The surface that this antibody Fv covers on a BTB domain-containing protein from Microctonus is formed by helices and their adjoining loops. It is rich in glutamate and aspartate, with a few hydrophobic side chains set among the charges. All structures and binding effects described here are computed, and none has been tested by experiment.

The target sequence is: MIVIDEKEIPVHKIILAAYSPVFLAMFKAGMTESTNKRIVVADIEVDIMEKVVEFMYTGTINPVFEYDVLLSILKVADKYEIKDLKGLCEEKLSEKITIENVFEILEKNSLYGGPLLTKSVLYFMVKNKSSIIELEDFKDFYRRKPELLSDFFIYSIAADKGNL

The starting Fv is: VH: QVQLVQSGGGLVQPGGSLRVSCAASGFKLKEHWMDWVRQAPGKGFEWVGRSRPQRHGFTTEYAASVRGRFTISRHTSEDLLYLELNTVKTEDTAVYFCARALVYNGDNDKQVTLFVIWGQGTMVTVSS VL: DIQMTQSPSSVSASVGDRVIITCRASQGISEYLAWYQQKPGRAPRLLIYDADMLFSGVPSRFSGRGSGTEFTLTINSLQPEDFATYYCQQTYSSPPTFGGGTKVEIK

Co-folded model of the target and the binder:
């Protein structure tokens, strides 16, 4: 049982442990936790955790989820080290990058993303560099998080020289 | 789901006032450039004005045709954008759209909008 | 203000046809031009920005080109869902201004 705000999500302990090293370690370390058969989770919305549990039983996620839902699932997958879900979310997010959402995806990827999404965001930004550098949102992002743009500048120079 | 849902509008007499509302869903309105655009029946589009994000102080800009008569404001805690139409004229009759925008920076202090996400539109009819 | 002029004002076409819509600016706007599609009673949808950049989720049968004062939107192999009105918009100078629209109708 996963418990969020008194709501219960039924799930098999062996399924949690199979997908998540974090849950496996939690069960091995805590004898009282294994006898209670309840995991109290704060800081995660019930509907997001339900989608994560659905993945554990089905092996898929709904292809119609928008990027904001996918980012929320990605955060949970990173927290509990659910590698297959994280990779699937990165793949789906990579298909949804736009000039309008790219800075949000870049920032969230720095917190809980991985190598697939990192490569996809960088590729998108370099391919669209002429449009991106002229946006007020780029100027604003550069002032706030310049360290996240270093690879963009490096690979943009390489692309201009024909090395990409 | 990221979307803009509009409400308000309707019939108003010349010289009257009316408010159109735009609710953000799936994103925080305060972080985004928000514009109003209108389309007169059977006609093309005319930009009405802009409200800047919080990082730019929520400042506004208006088209010359509406400056001094229309006001754009925000209810930041409720993710609502407003357009107040005052001293309306018959030529203000149009469908009014709110839009989430990308903005190009310009060398001459002019900011120009690309309209990425549009609300469904709200009809305002000015008739005696 | 920069005036945007579209031609033709309407086109009658069949499914599978190639349709070309032209937009002219009253002064040079470099590549700063967008194209929108609008169906009756609906909000517009962004198709193309910066003259030739296809927005995410837009079918590859749409393409744009041009620079300076003359721009085109091309629809290769027209589909039933493409019957709509198309507008150009310059993103070069404030205020943003739009073309008068081109209605694409079924023949």
């Amino acid at each position: 049982m996963i418990v969020i705000d008194e709501k219960e999500i039924p799930v098999h302990k062996i399924i949690l442990a199979a997908y998540s090293p974090v849950f496996l370690a939690m069960f091995k370390a805590g004898m009282t936790e294994s006898t209670n058969k309840r995991i109290v989770v704060a800081d995660i919305e019930v509907d997001i955790m339900e989608k994560v549990v659905e993945f554990m039983y089905t092996g898929t996620i709904n292809p119609v989820f928008e990027y904001d839902v996918l980012l929320s699932i990605l955060k949970v997958a990173d927290k509990y080290e659910i590698k297959d879900l994280k990779g699937l979310c990165e793949e789906k997010l990579s298909e949804k990058i736009t000039i309008e959402n790219v800075f949000e995806i870049l920032e969230k990827n720095s917190l809980y993303g991985g190598p697939l999404l990192t490569k996809s965001v960088l590729y998108f930004m370099v391919k669209n560099k002429s449009s991106i550098i002229e946006l007020e949102d780029f100027k604003d992002f550069y002032r706030r998080k310049p360290e996240l743009l270093s690879d963009f500048f490096i690979y943009s120079i390489a692309a201009d020289k024909g090395n990409l | 789901q990221v979307q803009l849902v509009q409400s308000g509008g309707g019939l108003v007499q010349p010289g009257g006032s009316l408010r159109v509302s735009c609710a953000a869903s799936g994103f925080k309105l305060k972080e985004h450039w928000m514009d109003w655009v209108r389309q007169a029946p059977g006609k093309g589009f005319e930009w009405v004005g802009r409200s800047r994000p919080q990082r730019h102080g929520f400042t506004t800009e208006y088209a010359a045709s509406v400056r001094g008569r229309f006001t754009i404001s925000r209810h930041t805690s409720e993710d609502l954008l407003y357009l107040e139409l005052n001293t309306v004229k018959t030529e203000d009759t149009a469908v009014y759209f709110c839009a989430r925008a990308l903005v190009y920076n310009g060398d001459n202090d002019k900011q120009v909008t690309l309209f990425v996400i549009w609300g469904q539109g709200t009809m305002v009819t000015v008739s005696s | 203000d920069i005036q945007m002029t579209q031609s033709p004002s309407s086109v009658s076409a069949s499914v599978g046809d190639r349709v070309i819509i032209t937009c002219r600016a009253s002064q040079g706007i470099s590549e700063y031009l967008a194209w929108y599609q609008q169906k009756p009673g609906r909000a517009p949808r962004l198709l193309i920005y910066d003259a030739d950049m296809l927005f995410s989720g837009v079918p590859s049968r749409f393409s744009g080109r041009g620079s300076g004062t003359e721009f085109t939107l091309t629809i290769n192999s027209l589909q039933p869902e493409d019957f709509a009105t198309y507008y150009c918009q310059q993103t070069y100078s404030s205020p943003p201004t739009f073309g008068g629209g081109t209605k694409v109708e079924i023949k």

Numbering is sequential along each chain. Binder residues are marked HC (heavy chain) or LC (light chain), and unmarked residues belong to the target. Each variant is compared with the reference, the best design up to that point.

In the starting design, CDR-H3 spans two patches, I99 and E100 on one hand and E134 to E136 on the other. HC R55 forms salt bridges with D137 and D140, while the light chain reaches T98, I99, N128, S131 and E134.

The first variant, HC W33->Y + HC L102->A + HC V103->M, is predicted to compromise affinity severely. In the reference, HC W33 lies against E136 and hydrogen-bonds to D137, HC L102 rests on I99, E100 and L135, and HC V103 pairs its backbone with that of E136. The variant cannot be placed reliably on the target, and no single mutation can be blamed.

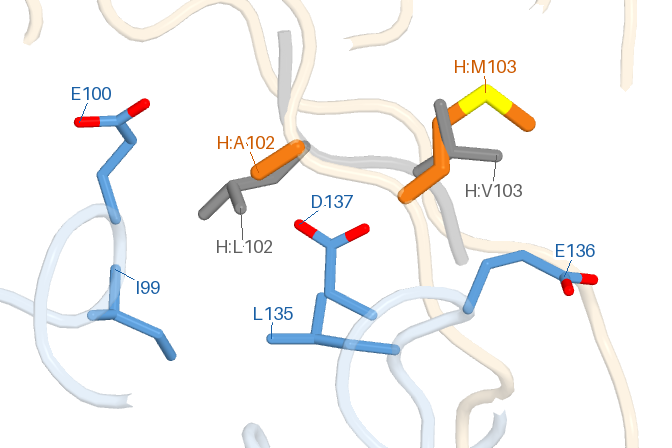
HC V103->M and HC L102->A near I99, E100, L135 and E136, with old side chains gray, new ones orange and target residues blue. These views use one predicted model apiece and draw its polar contacts as dashes; the discussion ignores those that don't recur across predictions.

Applied to this binder, HC H32->K + HC Q111->R is predicted to be detrimental to binding. HC H32, in CDR-H1, only grazes E100, whereas HC Q111, in CDR-H3, hydrogen-bonds to E136. Added positive charge would seem to suit these acidic neighbors, but the variant's position is uncertain and the contacts do not explain the loss.

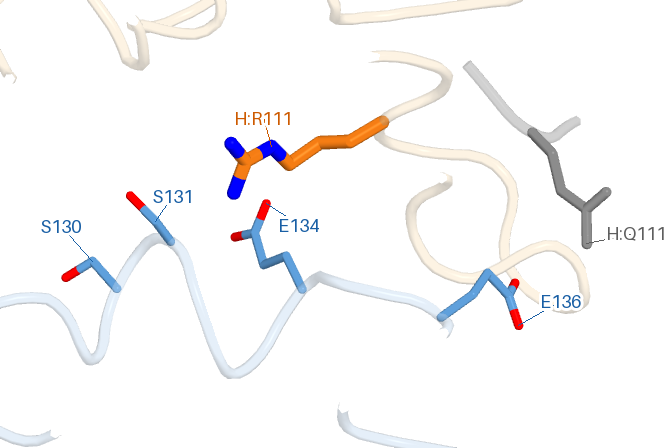
HC Q111->R near S131, E134 and E136.

The computed effect of HC Q54->E + HC F58->Y + HC V112->T on binding is about neutral. None of these positions, two in CDR-H2 and one in CDR-H3, engages the target consistently before or after mutation, which probably accounts for their tolerance. LC S56 loses its packing against T98, and the reference stands.

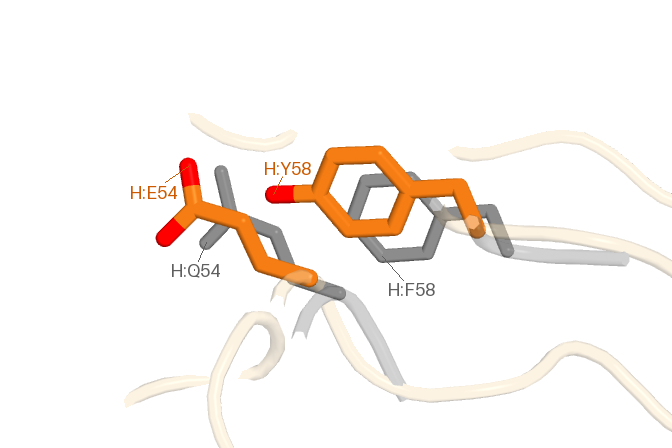
HC Q54->E and HC F58->Y, with no target residue close enough to draw.

Our model suggests that HC L102->A + LC F55->L + LC P96->A greatly hinders recognition of the target. HC L102 and the CDR-L2 residue LC F55 both cover I99, while LC P96, in CDR-L3, has no lasting contact. Shrinking two partners of I99 together may strip too much hydrophobic packing, although no dependable complex emerges to confirm this.

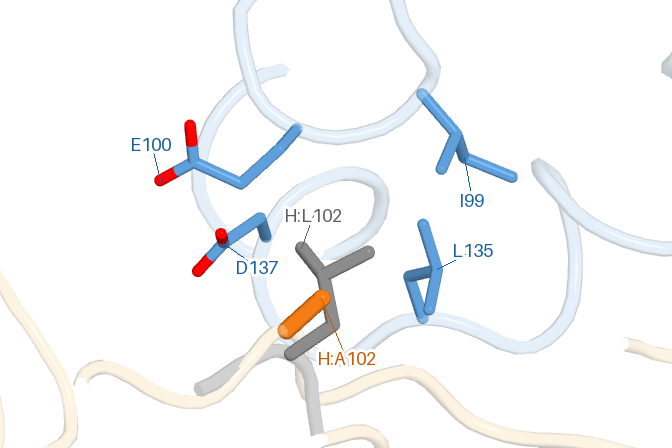
HC L102->A near I99, E100 and L135.

The HC L102->I + HC Y104->F + LC D50->E mutations sharply compromise predicted affinity. Though conservative, they move a branch point beside I99 and L135, remove the hydroxyl from a ring lying on E134 and L135, and lengthen the CDR-L2 side chain that hydrogen-bonds to S131. The binding mode becomes uncertain, perhaps because this region demands a close geometric fit.

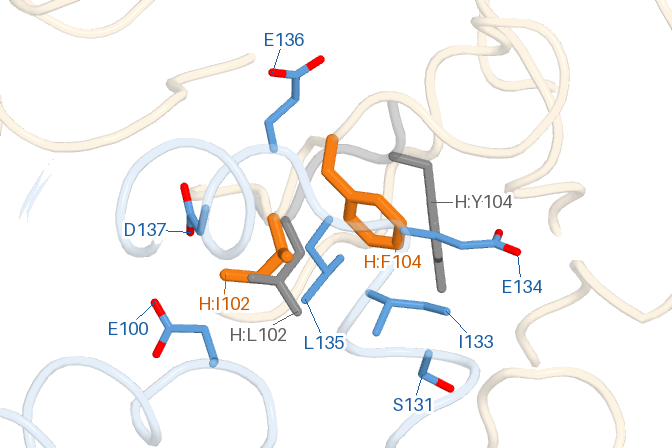
HC L102->I and HC Y104->F near E100, S131, E134 and L135.

In this binder, HC G26->K + HC Y104->I is predicted to be highly detrimental to binding. HC G26, in CDR-H1, scarcely reaches D68, but glycine permits backbone shapes that lysine disfavors. Branched isoleucine may also replace the flat ring poorly against E134 and L135. Without a well-defined complex, both explanations remain open.

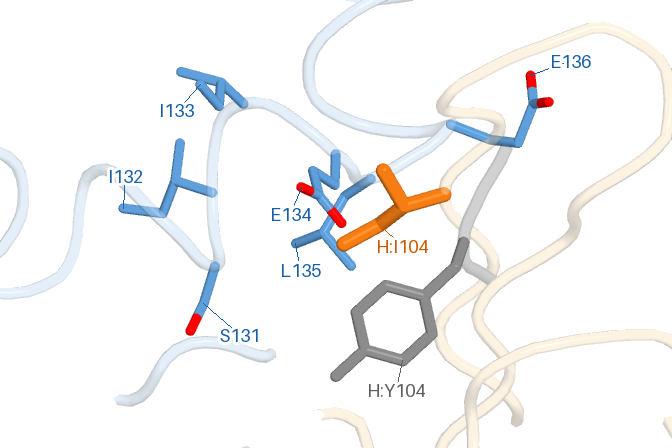
HC Y104->I near S131, E134 and L135.

The expected effect of HC R55->G + HC I117->M on binding is strongly negative. Glycine cannot make the salt bridges from CDR-H2 to D137 and D140, whereas HC I117, in CDR-H3, has only a glancing contact with E100 to lose. The missing arginine is the likelier cause, though the mutations are not separated and the variant finds no clear orientation.

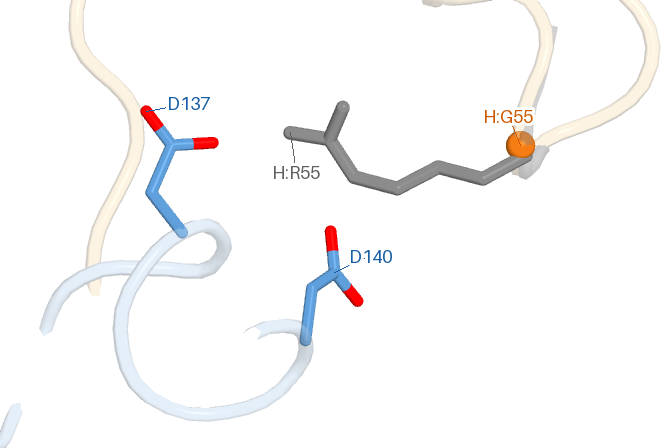
HC R55->G near D137 and D140.

Our model suggests that HC H56->K + HC Y104->M + LC D50->H severely hinders recognition. The variant replaces the CDR-H2 histidine hydrogen-bonded to D140, the ring on E134 and L135, and the aspartate bonded to S131. Its own contacts are unresolved, but offering a lysine to D140 apparently does not offset the disruption.

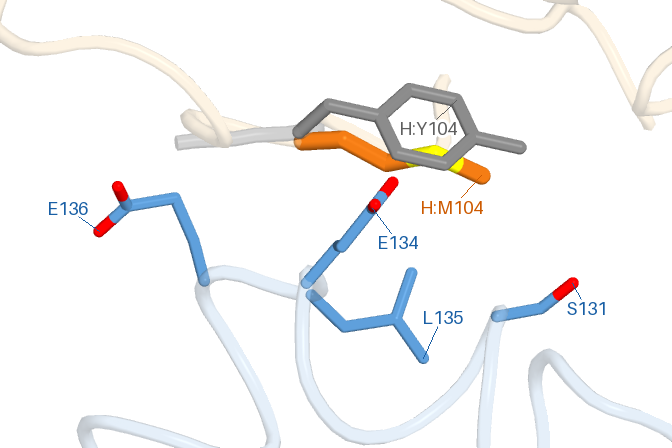
HC Y104->M near S131, E134 and L135.

The HC H32->K + HC L102->A + HC V112->T mutations greatly boost predicted affinity, and all three enter the new reference. HC K32 forms salt bridges with E100 and E104, where histidine offered almost nothing. HC A102 gives up I99 and L135 but keeps E100, and HC T112 makes no persistent contact. Elsewhere, HC Y104, LC Y49 and LC M53 gain packing against S131, N128 and K127, respectively, while the hydrogen bonds from HC Q111 to E136 and LC Y32 to E134 disappear.

Each mutation has already appeared in a variant that brought no gain, so context matters. One possibility is that the smaller HC A102 lets the lysine approach the acidic pair, provided the surrounding aromatic contacts remain.

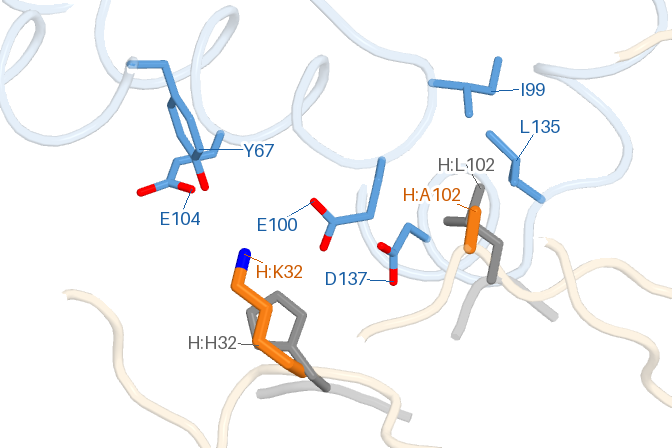
HC L102->A and HC H32->K near I99, E100, E104 and L135.

Applied to this new reference, HC A101->M + HC N105->D is predicted to be very detrimental to binding. HC A101 sits at the fringe of E100, and HC N105 makes a backbone hydrogen bond with E134. Methionine may crowd CDR-H3 and aspartate may be repelled by the acidic surface, but the complex is too poorly defined to tell.

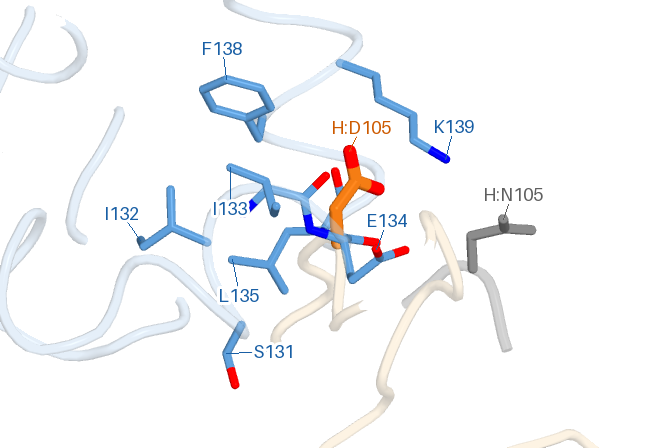
HC N105->D near E134, L135 and K139.

The modeled effect of HC Q111->R + HC V116->A on binding is positive, and both mutations are carried forward. Where glutamine lay against E136, HC R111 lies along E134 and forms a salt bridge with it. HC A116, also in CDR-H3, retains the contact with E100. Hydrogen bonds appear from HC Y104 to S131 and from the HC V2 backbone to D68, while HC K32 loses its bridge to E100. The new charge pair plausibly helps, although the earlier loss with HC H32->K + HC Q111->R suggests that its value depends on the rest of the loop.

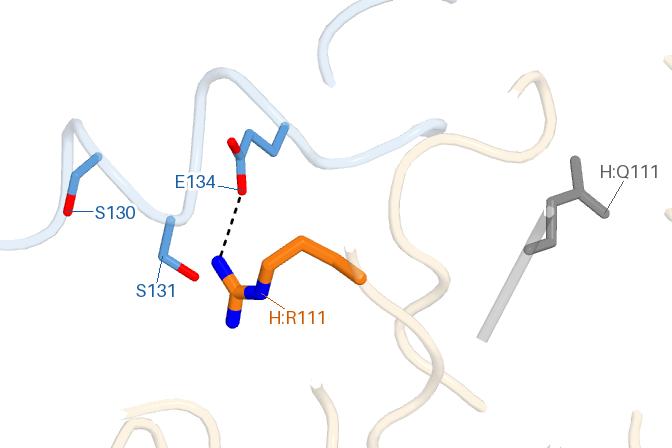
HC Q111->R near S130, S131 and E134.

Our model suggests that HC R55->G + HC R100->F + LC S56->T strongly hinders recognition. Besides HC R55, the variant removes a CDR-H3 arginine that pairs with E100 and hydrogen-bonds to Y67. It also adds a methyl group where CDR-L2 meets K96 and the backbone of E95. No trustworthy arrangement results, most plausibly because two charged anchors vanish together.

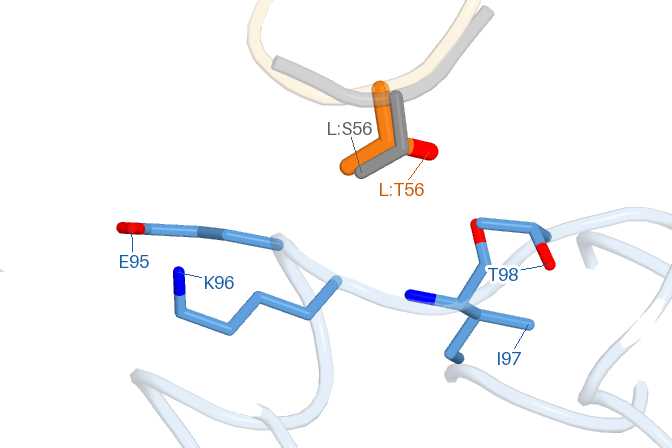
LC S56->T near E95, K96 and T98.

The HC K32->H + HC R111->Y mutations are expected to compromise affinity heavily. They exchange the salt-bridge partners of E104 and E134 for a mostly neutral histidine and an uncharged tyrosine. The variant's placement is doubtful, but the result fits a preference for positive charge at one or both sites.

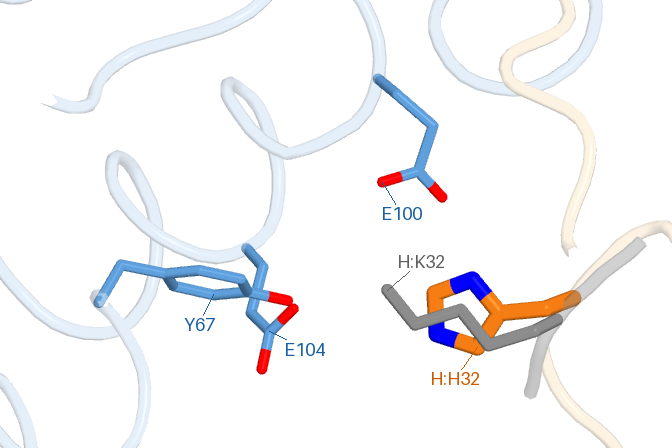
HC K32->H near Y67, E100 and E104.

Applied to the same reference, HC R55->L + LC S56->R is predicted to be highly detrimental to binding. HC L55 still touches D140, but the salt bridges to D137 and D140 are gone. LC R56 rests against E95 and hydrogen-bonds to the backbone of I97 instead of E95. HC K32 also loses its bridge to E104, HC R100 its bond to Y67, and HC A102 its packing with E100. Hydrophobic contact seems a poor substitute for the charge of HC R55, though the bulkier LC R56 may share the blame.

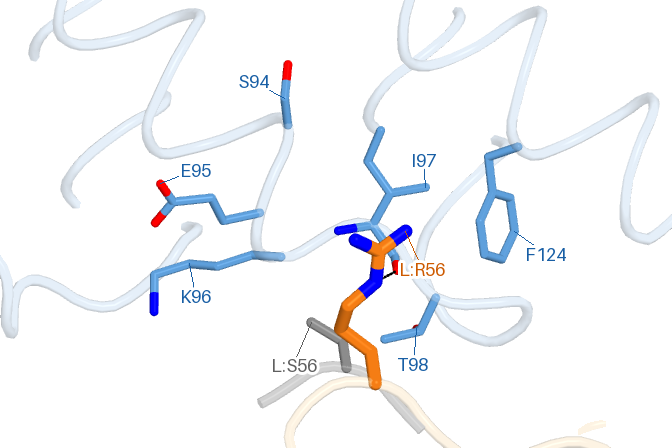
LC S56->R near E95, K96 and I97.

The best design overall carries HC H32->K + HC L102->A + HC Q111->R + HC V112->T + HC V116->A and is predicted to bind far better than the starting Fv.

Its sequence is: VH: QVQLVQSGGGLVQPGGSLRVSCAASGFKLKEKWMDWVRQAPGKGFEWVGRSRPQRHGFTTEYAASVRGRFTISRHTSEDLLYLELNTVKTEDTAVYFCARAAVYNGDNDKRTTLFAIWGQGTMVTVSS VL: DIQMTQSPSSVSASVGDRVIITCRASQGISEYLAWYQQKPGRAPRLLIYDADMLFSGVPSRFSGRGSGTEFTLTINSLQPEDFATYYCQQTYSSPPTFGGGTKVEIK

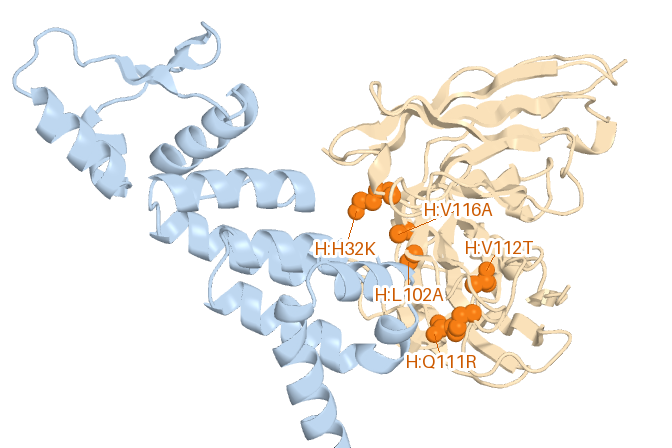
The final complex, with the target pale blue, the binder pale orange and side chains that differ from the start shown as orange spheres.

The predictions favor a binder that meets this acidic surface with long, positively charged side chains: HC K32 at E104, HC R55 at D137 and D140, HC R100 at E100, and HC R111 at E134. They also favor retaining the rings of HC W33 on E136, HC H56 on D140, HC Y104 on E134 and L135, and LC Y49 and LC F55 over I99 and T98. CDR-H3 fares best with its backbone paired to E134 and E136 through HC N105 and HC V103, and with the small HC A102 and HC A116 beside E100, although HC A102 is favored only in the company of HC K32 and HC T112.

The changes to avoid are those that recur or stand out among the predicted losses: removing the charged anchors, replacing HC Y104, thinning several packing contacts at once, and combining bulk at HC A101 with negative charge at HC N105. Because every variant carries several mutations, these preferences apply more firmly to combinations than to any single residue.